The target is shikimate dehydrogenase (NADP(+)) from Methanosarcinaceae, an enzyme of the pathway that supplies precursors for aromatic amino acids. Its site for a 66-residue minibinder combines one face of a helix with a nearby strand and loops.

Target sequence: MPNINSVTKSSVSKYGVFGYPVSQSLSPVMQNSAFSKAGLPAVYQAFEVKPEELESSILKAQADGFMGLNLTIPHKEAVLKFDFLNPDSFSKMAGAVNTLRFSNGFIEGFNTDAGGAMLALEYEEIHPAGKKILVIGAGGASRSLSFLFSKIASELKIINRTAERAEKLAADIFSHLPEDLQNKKISGGGFADILNDISNADIILQTTELGMGVYESFSVFDQIPNFCSGEERAVLLKKYLTSDKVVFDIVYHPKETKFLKESRAAGAKTINGMMMLVFQGALAFEIWTGQKSDISVMRQAVLEALDNNQSITTNR

Starting binder sequence: MSLKEKAVEIFKKRGVNIDPDDIVRVMLYRLEPGYNFVVVKLKDRFASVKITDEEYEELKKLKKKE

Structure prediction before any mutation:
Amino acid sequence: MPNINSVTKSSVSKYGVFGYPVSQSLSPVMQNSAFSKAGLPAVYQAFEVKPEELESSILKAQADGFMGLNLTIPHKEAVLKFDFLNPDSFSKMAGAVNTLRFSNGFIEGFNTDAGGAMLALEYEEIHPAGKKILVIGAGGASRSLSFLFSKIASELKIINRTAERAEKLAADIFSHLPEDLQNKKISGGGFADILNDISNADIILQTTELGMGVYESFSVFDQIPNFCSGEERAVLLKKYLTSDKVVFDIVYHPKETKFLKESRAAGAKTINGMMMLVFQGALAFEIWTGQKSDISVMRQAVLEALDNNQSITTNR
Amino acid sequence: MSLKEKAVEIFKKRGVNIDPDDIVRVMLYRLEPGYNFVVVKLKDRFASVKITDEEYEELKKLKKKE
């Protein structure tokens, strides 16, 4: 090429996700496909960031010219303690941040998980307003989903292996409800009454890591001492996970967790976390770029990545 | 020059305009040489920028005096 353009430097905007672990995240393939479709010179990468490295890693990302980050397990709650973060009203009240935006001397925090989950339900023509909702888990995803859904559900119960965490989360959520919602039924507990809780609920939200990675062989029922297994469990669950129930597991890899398989075999409508991943990613893309992403491109990128993993497993 | 006035000057050099009357607190971070930060708590938000080793030492001296 002629020397006339020898010092042309294209600016590539930097984005990423911080987690521990994070190597199996599909956010990079999804976001990079959206940036490419939009014609934006950007790169999105996954970074393993240990809990003790989170504060310094966010400041280094600011210094290194990152335009945005996502946060996943275990960072969504911990980030709120840092004196450089400016969370929006929703993420501050929910107590969880999954999205950072870097802008001119400011680090802003947002939560797109809750909106993503809502859009995923709407995509399936499920309308949670006025419904009874059971939330399994008391981590960062549970915080944001429970806070959003507590405002519109008729009743919400959070259950967790450590009952005290669910009870505290329920109390925290209740304390942030507007005055006209203070009669709302928000509660927390352990797994002891899970079958009664399922029976009462219209929608069951699984927000834990059960069913993914090292926990792939587990559902919530495997965490309950002396709970039945095998065919006995399958027969039992048909009484509770009936066709009027919706089971939404936010895990997207594998496509069907053990809990979803059990729920589907019992007769419930099942939804995995794939579209929640897509929609929370689309909301983050809009926060960073000011533009709507191409949902179809993001969805296709995720599907192809999941099918590659499934194809590999099938060929073994 | 006061700690707050110096912080405002430093932020302005990075294109960040802050009102010194809004500064509640000035905080300093040194992660490693060449990776230093000033963070200011404003009335309703925080601002932060990367600063040089020299700027860090200047702010540190001013903070010690106050």

On the target, the helix offers nonpolar L59 and A63 among polar E55, S56, K60, Q62 and D64. One loop carries D83, F84 and N86, and another leads through N104 and G105 into a strand at F106. The binder meets this surface mainly with three strands. All structures and outcomes here come from computation, and none is measured by experiment. Each candidate is made from the current lead, the best design so far, and compared with it.

## Candidate 1: R30→F

Q: Would the R30→F variant be preferred over the starting design for engaging the target?

A: Yes, it is predicted to bind better. Position 30 lies in the binder's first strand, and neither arginine nor phenylalanine keeps a contact with the target. The neighbouring binder residue L31 gains packing against target L59, so the benefit may be indirect, perhaps through how the strand sits. This candidate becomes the current lead.

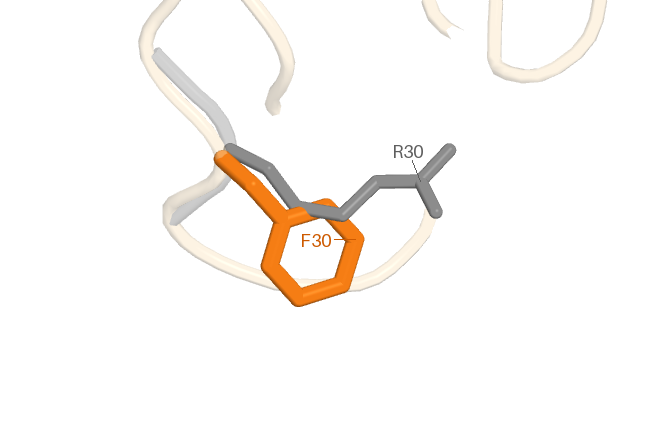
R30→F, with the old side chain gray and the new one orange; target residues, blue in close-ups, are too distant to appear here. Here and below, any dashes link polar atoms that lie close in one sampled model; the text goes by what most predictions agree on, which may be fewer bonds.

## Candidate 2: V39→N

Q: In terms of binding, is V39→N an improvement or a regression over the current lead?

A: A large predicted regression. In the binder's second strand, valine rests against target F84, whereas asparagine only grazes target D83 and F84. A polar amide is probably a poor substitute for a nonpolar group beside that ring. Valine stays.

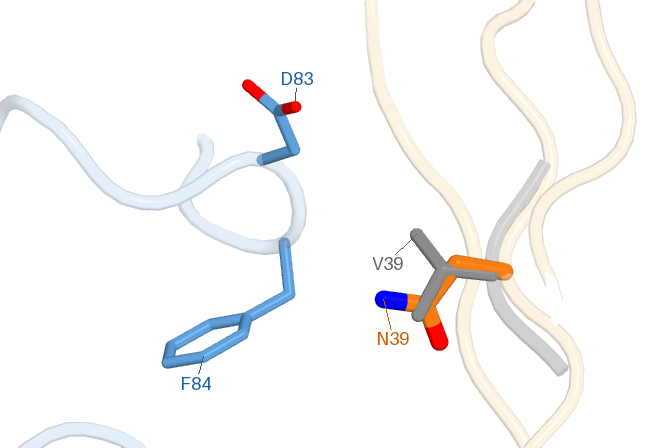
V39→N beside target D83 and F84.

## Candidate 3: Y35→K

Q: Suppose someone swaps in Y35→K. Would that be an upgrade for binding?

A: No, it is modelled as a severe downgrade. This second-strand tyrosine lies against target K60 and A63 and hydrogen-bonds to D64. The lysine variant cannot be placed reliably on the target, so its contacts are unknown. Losing a ring that both packs and carries a hydroxyl is a plausible cause, and tyrosine remains.

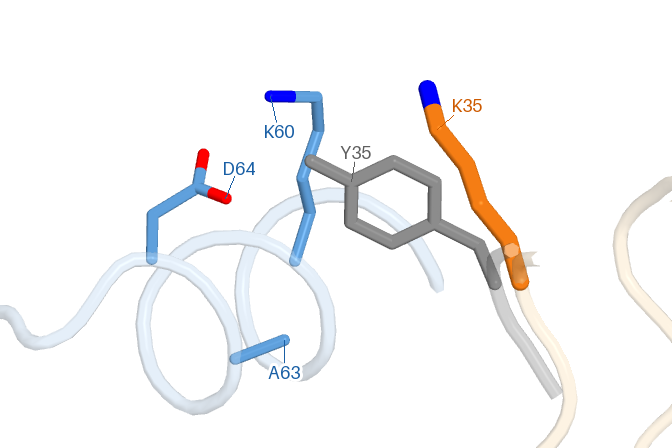
Y35→K with target K60, A63 and D64.

## Candidate 4: S48→H

Q: Should S48→H go into the affinity-maturation round?

A: No; it is predicted to undermine binding badly. Serine in the binder's third strand hydrogen-bonds to target Q62 through both side chain and backbone, and pairs its backbone with that of target G105. With histidine, no trustworthy bound arrangement emerges. The ring may be too bulky where the two backbones meet, and serine stays.

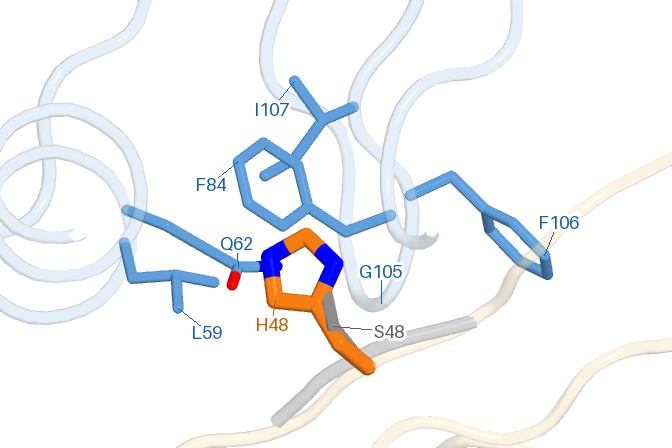
S48→H laid onto the earlier design's pose, near target Q62, G105 and F106.

## Candidate 5: F46→Y

Q: Would you keep the F46→Y variant or drop it?

A: Keep it; predicted binding improves. Both third-strand residues pack against target D83 and F84 and make a backbone hydrogen bond to target N86. Tyrosine preserves the ring and adds a hydroxyl that may suit this partly polar loop, though the unchanged contacts do not explain the gain. Y46 joins the current lead.

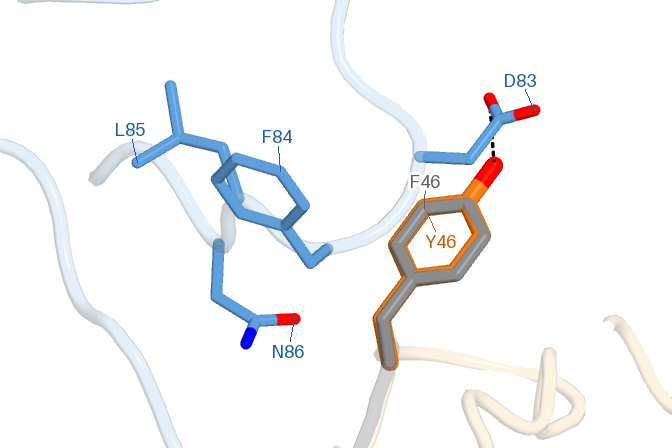
F46→Y with target D83, F84, L85 and N86.

## Candidate 6: R45→K

Q: Would R45→K be preferred over the current lead for engaging the target?

A: No, the current lead is expected to bind better. In this binder loop, arginine and lysine both touch target F106, and both are positive. Arginine's flat guanidinium group may lie better against an aromatic ring, but the contacts alone do not distinguish them. Arginine is retained.

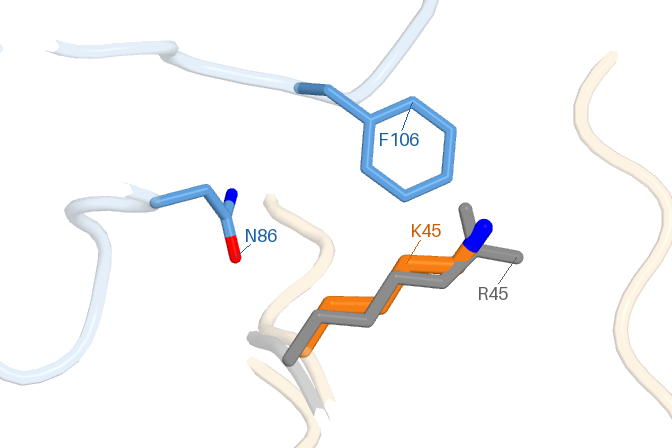
R45→K near target N86 and F106.

## Candidate 7: M27→K and L31→I

Q: For binding, is M27→K together with L31→I an improvement or a regression?

A: A predicted improvement. Both sit in the binder's first strand. Methionine simply packs against target D83, while lysine forms a salt bridge with it. Leucine touches target S56, L59 and K60, and isoleucine keeps the first two. The new charge pair is an attractive explanation, but neither mutation is tested alone, so the credit cannot be assigned. Both are carried forward.

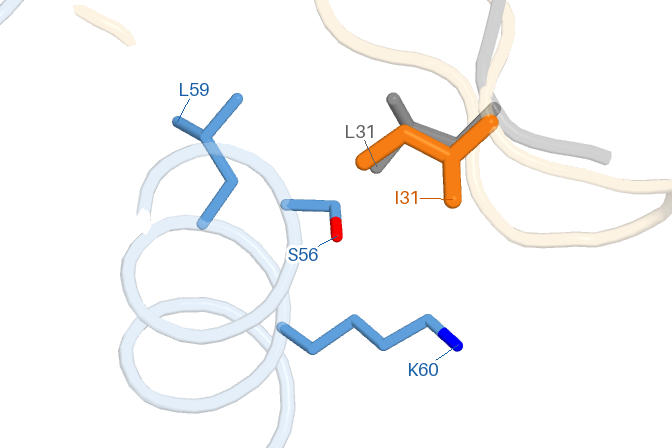
L31→I with target S56, L59 and K60.

## Candidate 8: A47→E

Q: Suppose A47→E is swapped in. Is that an upgrade for binding?

A: No, the computed result is a large downgrade. Alanine in the third strand sits against target F106. With glutamate the binder adopts a different pose, in which the new side chain only brushes target K292. A longer, charged group probably cannot fit comfortably against the aromatic ring. Alanine stays.

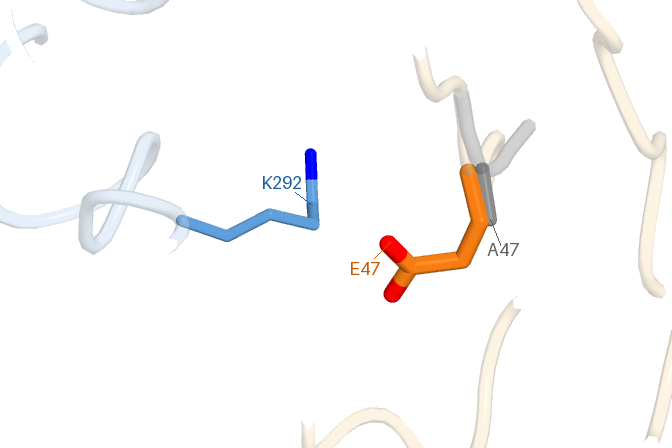
A47→E near target K292, with the old binder laid onto the new pose.

## Candidate 9: F37→W

Q: Does F37→W belong in the affinity-maturation round?

A: No; it seems to weaken modelled binding. Phenylalanine in the second strand covers target L59 and A63. Tryptophan keeps these, reaches target K60 and hydrogen-bonds to Q62, but its neighbours pay a price: binder I31 loses target L59, and binder Y35 loses both its packing on target A63 and its bond to D64. The larger ring may crowd them aside. Phenylalanine remains.

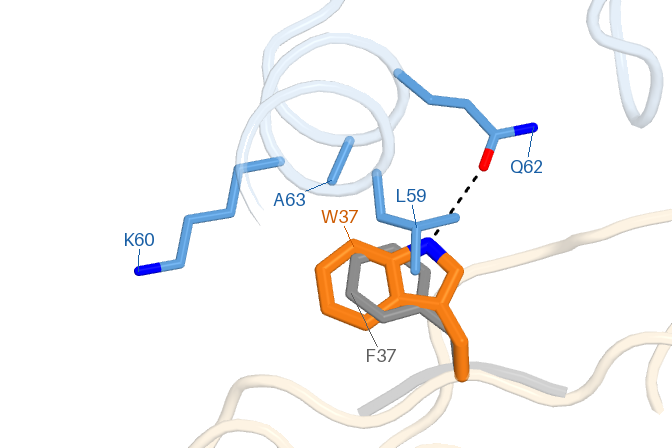
F37→W with target L59, K60, Q62 and A63.

## Candidate 10: S48→Y

Q: Would you keep S48→Y or drop it?

A: Drop it; predicted binding suffers greatly. Tyrosine adds packing against target L59, Q62, G105, F106 and I107. It retains a hydrogen bond to Q62 and the backbone pairing with G105, but loses serine's backbone bond to Q62. Together with the histidine result, this suggests that the third strand needs a small residue here to seat properly, however much surface a large one touches.

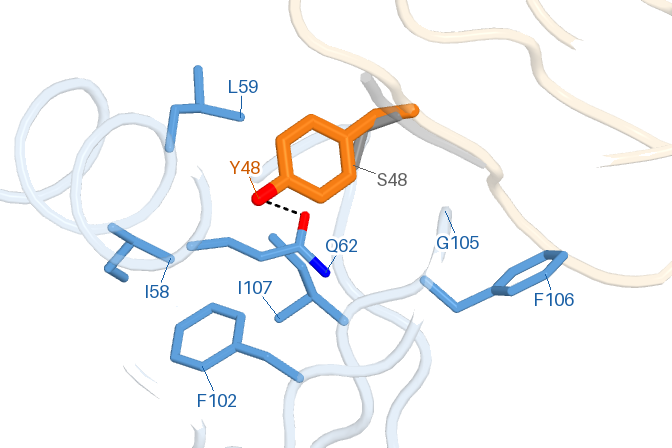
S48→Y among target residues including L59, Q62, G105, F106 and I107.

## Candidate 11: Y35→K

Q: With Y46, K27 and I31 now in the binder, would Y35→K be preferred over the current lead?

A: No, the current lead is predicted to bind far better. This time lysine can be placed, touching target K60 and forming a salt bridge with D64 in place of tyrosine's hydrogen bond. Packing on target A63 disappears, however, and binder I31 loses target L59. The charge pair apparently cannot replace the ring's fit against the helix. Tyrosine stays.

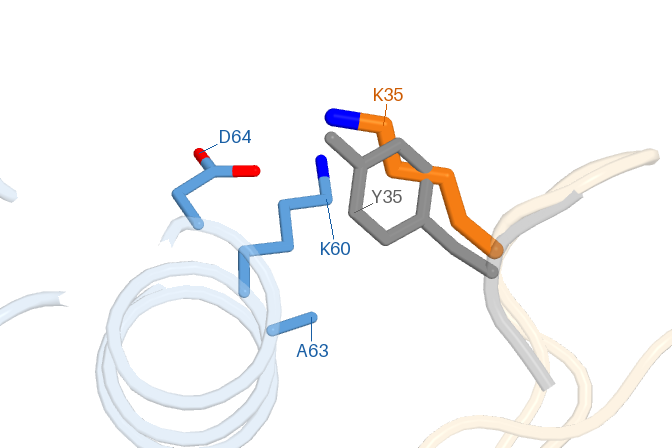
Y35→K beside target K60, A63 and D64.

## Candidate 12: Y35→E

Q: Is Y35→E an improvement or a regression in binding?

A: A predicted regression. Glutamate keeps only tyrosine's contact with target K60, giving up A63 and D64, and binder I31 again loses target L59. Since side chains of either charge fall short, the missing aromatic ring is a likelier cause than the sign of the charge. The current lead is unchanged.

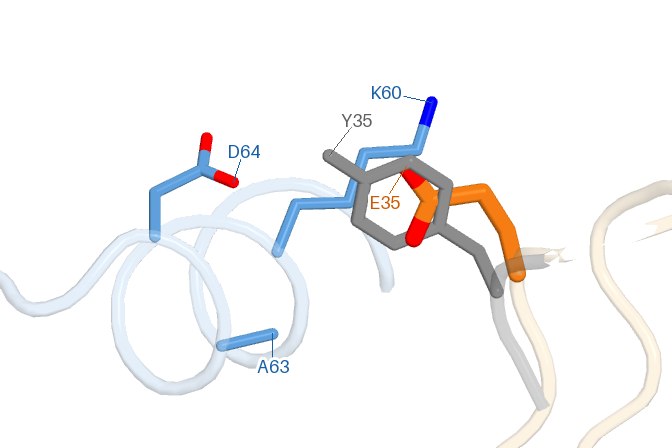
Y35→E with target K60, A63 and D64.

## Candidate 13: V16→Y and A47→H

Q: Suppose someone introduces both V16→Y and A47→H. Would that upgrade binding?

A: No, a steep downgrade is predicted. In a binder loop, valine touches target N104, G105 and F106; tyrosine loses F106 and hydrogen-bonds to the G105 backbone. In the third strand, histidine keeps alanine's contact with target F106, adds G105 and bonds to the N104 backbone. Meanwhile, backbone hydrogen bonds from binder R14 to target N104 and from binder S48 to target Q62 vanish. Added bulk may disturb this region, though neither mutation can be blamed individually. Neither is kept.

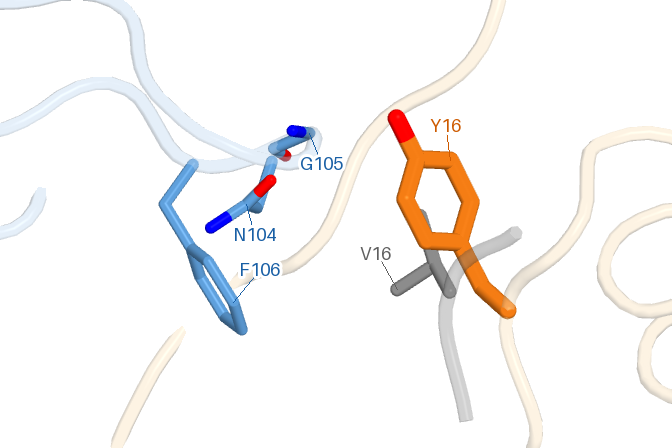
V16→Y with target N104, G105 and F106.

## Candidate 14: Y29→W

Q: Should Y29→W go forward into affinity maturation?

A: No; it is expected to undermine binding considerably. In the first strand, both rings pack against target E55 and L59, but only tyrosine hydrogen-bonds to E55. Losing that hydroxyl, accommodating a wider ring, or both may account for the cost. Tyrosine is retained.

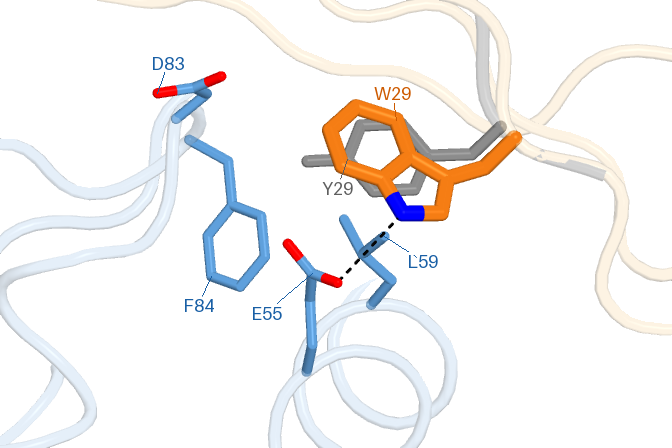
Y29→W with target E55, L59, D83 and F84.

## Candidate 15: K27→E

Q: Is K27→E a variant to keep or to drop?

A: Drop it; computed binding falls sharply. The first-strand lysine forms a salt bridge with target D83, while the glutamate variant has no dependable placement on the target. Repulsion between the two acids is a reasonable inference, since earlier designs dock with a neutral methionine here.

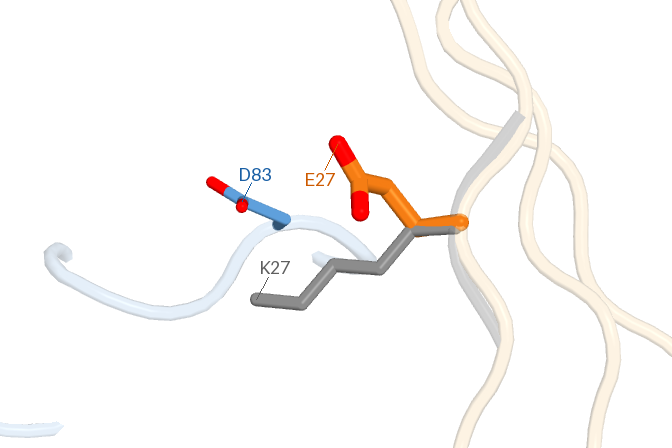
K27→E laid onto the earlier design's pose, beside target D83.

## Candidate 16: R25→N

Q: Would R25→N be preferred over the current lead for engaging the target?

A: No; their predicted binding is about the same. Arginine in the first strand forms a salt bridge with target D83, and asparagine makes no lasting target contact. That bridge may be dispensable because binder K27 already pairs with the same aspartate. The current lead keeps R25.

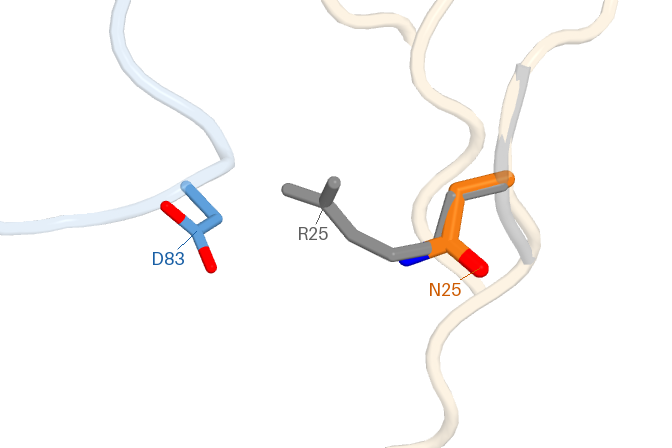
R25→N near target D83.

## Candidate 17: N36→A

Q: In terms of binding, is N36→A an improvement or a regression over the current lead?

A: A modelled improvement. Neither residue at this second-strand position stays in touch with the target, and binder I31 loses its packing on target L59. The contacts do not explain the gain, which might arise within the binder itself. A36 is carried forward.

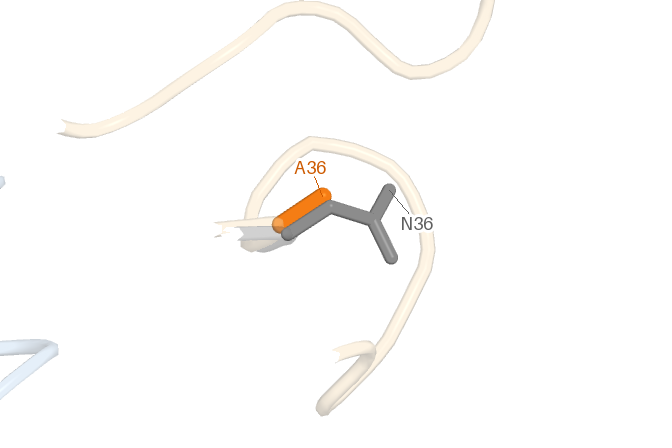
N36→A, with no target residue close enough to be drawn.

## The resulting design

The best design overall is candidate 17, which carries R30→F, F46→Y, M27→K, L31→I and N36→A. It is predicted to bind far better than the starting design, and its interface is modelled with confidence.

Final binder sequence: MSLKEKAVEIFKKRGVNIDPDDIVRVKLYFIEPGYAFVVVKLKDRYASVKITDEEYEELKKLKKKE

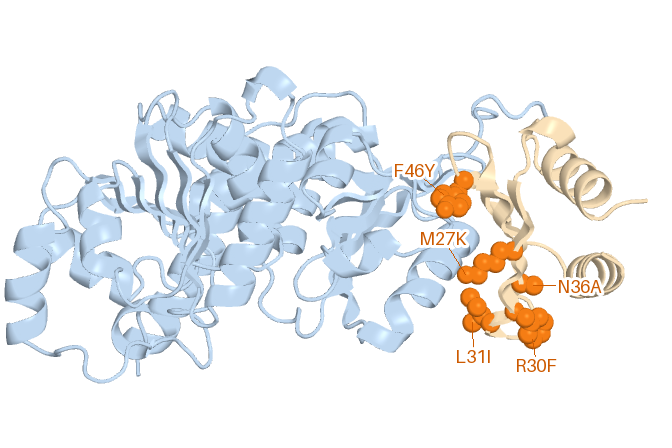
The whole final complex, with the target pale blue, the binder pale orange and the side chains that differ from the start as orange spheres.

## What this target wants

Along the target helix, the predictions favor aromatic residues of a particular size: binder Y29 against target E55 and L59, F37 over L59 and A63, and Y35 across K60, A63 and D64. Both tyrosines combine packing with a hydrogen bond to an acid. Tryptophan at binder position 29 or 37 fares worse, as does either charge at 35.

At the target's D83 and F84 loop, they favor nonpolar valine at binder position 39 and tyrosine at 46. Lysine at 27, adopted together with I31, complements target D83, whereas glutamate there is strongly disfavored. With K27 present, the binder's R25 salt bridge appears optional.

Near target Q62, G105 and F106, they favor small residues at binder positions 47 and 48, alanine for packing and serine for hydrogen bonding, with arginine preferred to lysine at 45. Binder F30 and A36 also help without steady target contacts. Above all, the predictions argue against adding bulk or charge that wins new contacts at the expense of the existing packing and backbone hydrogen bonds.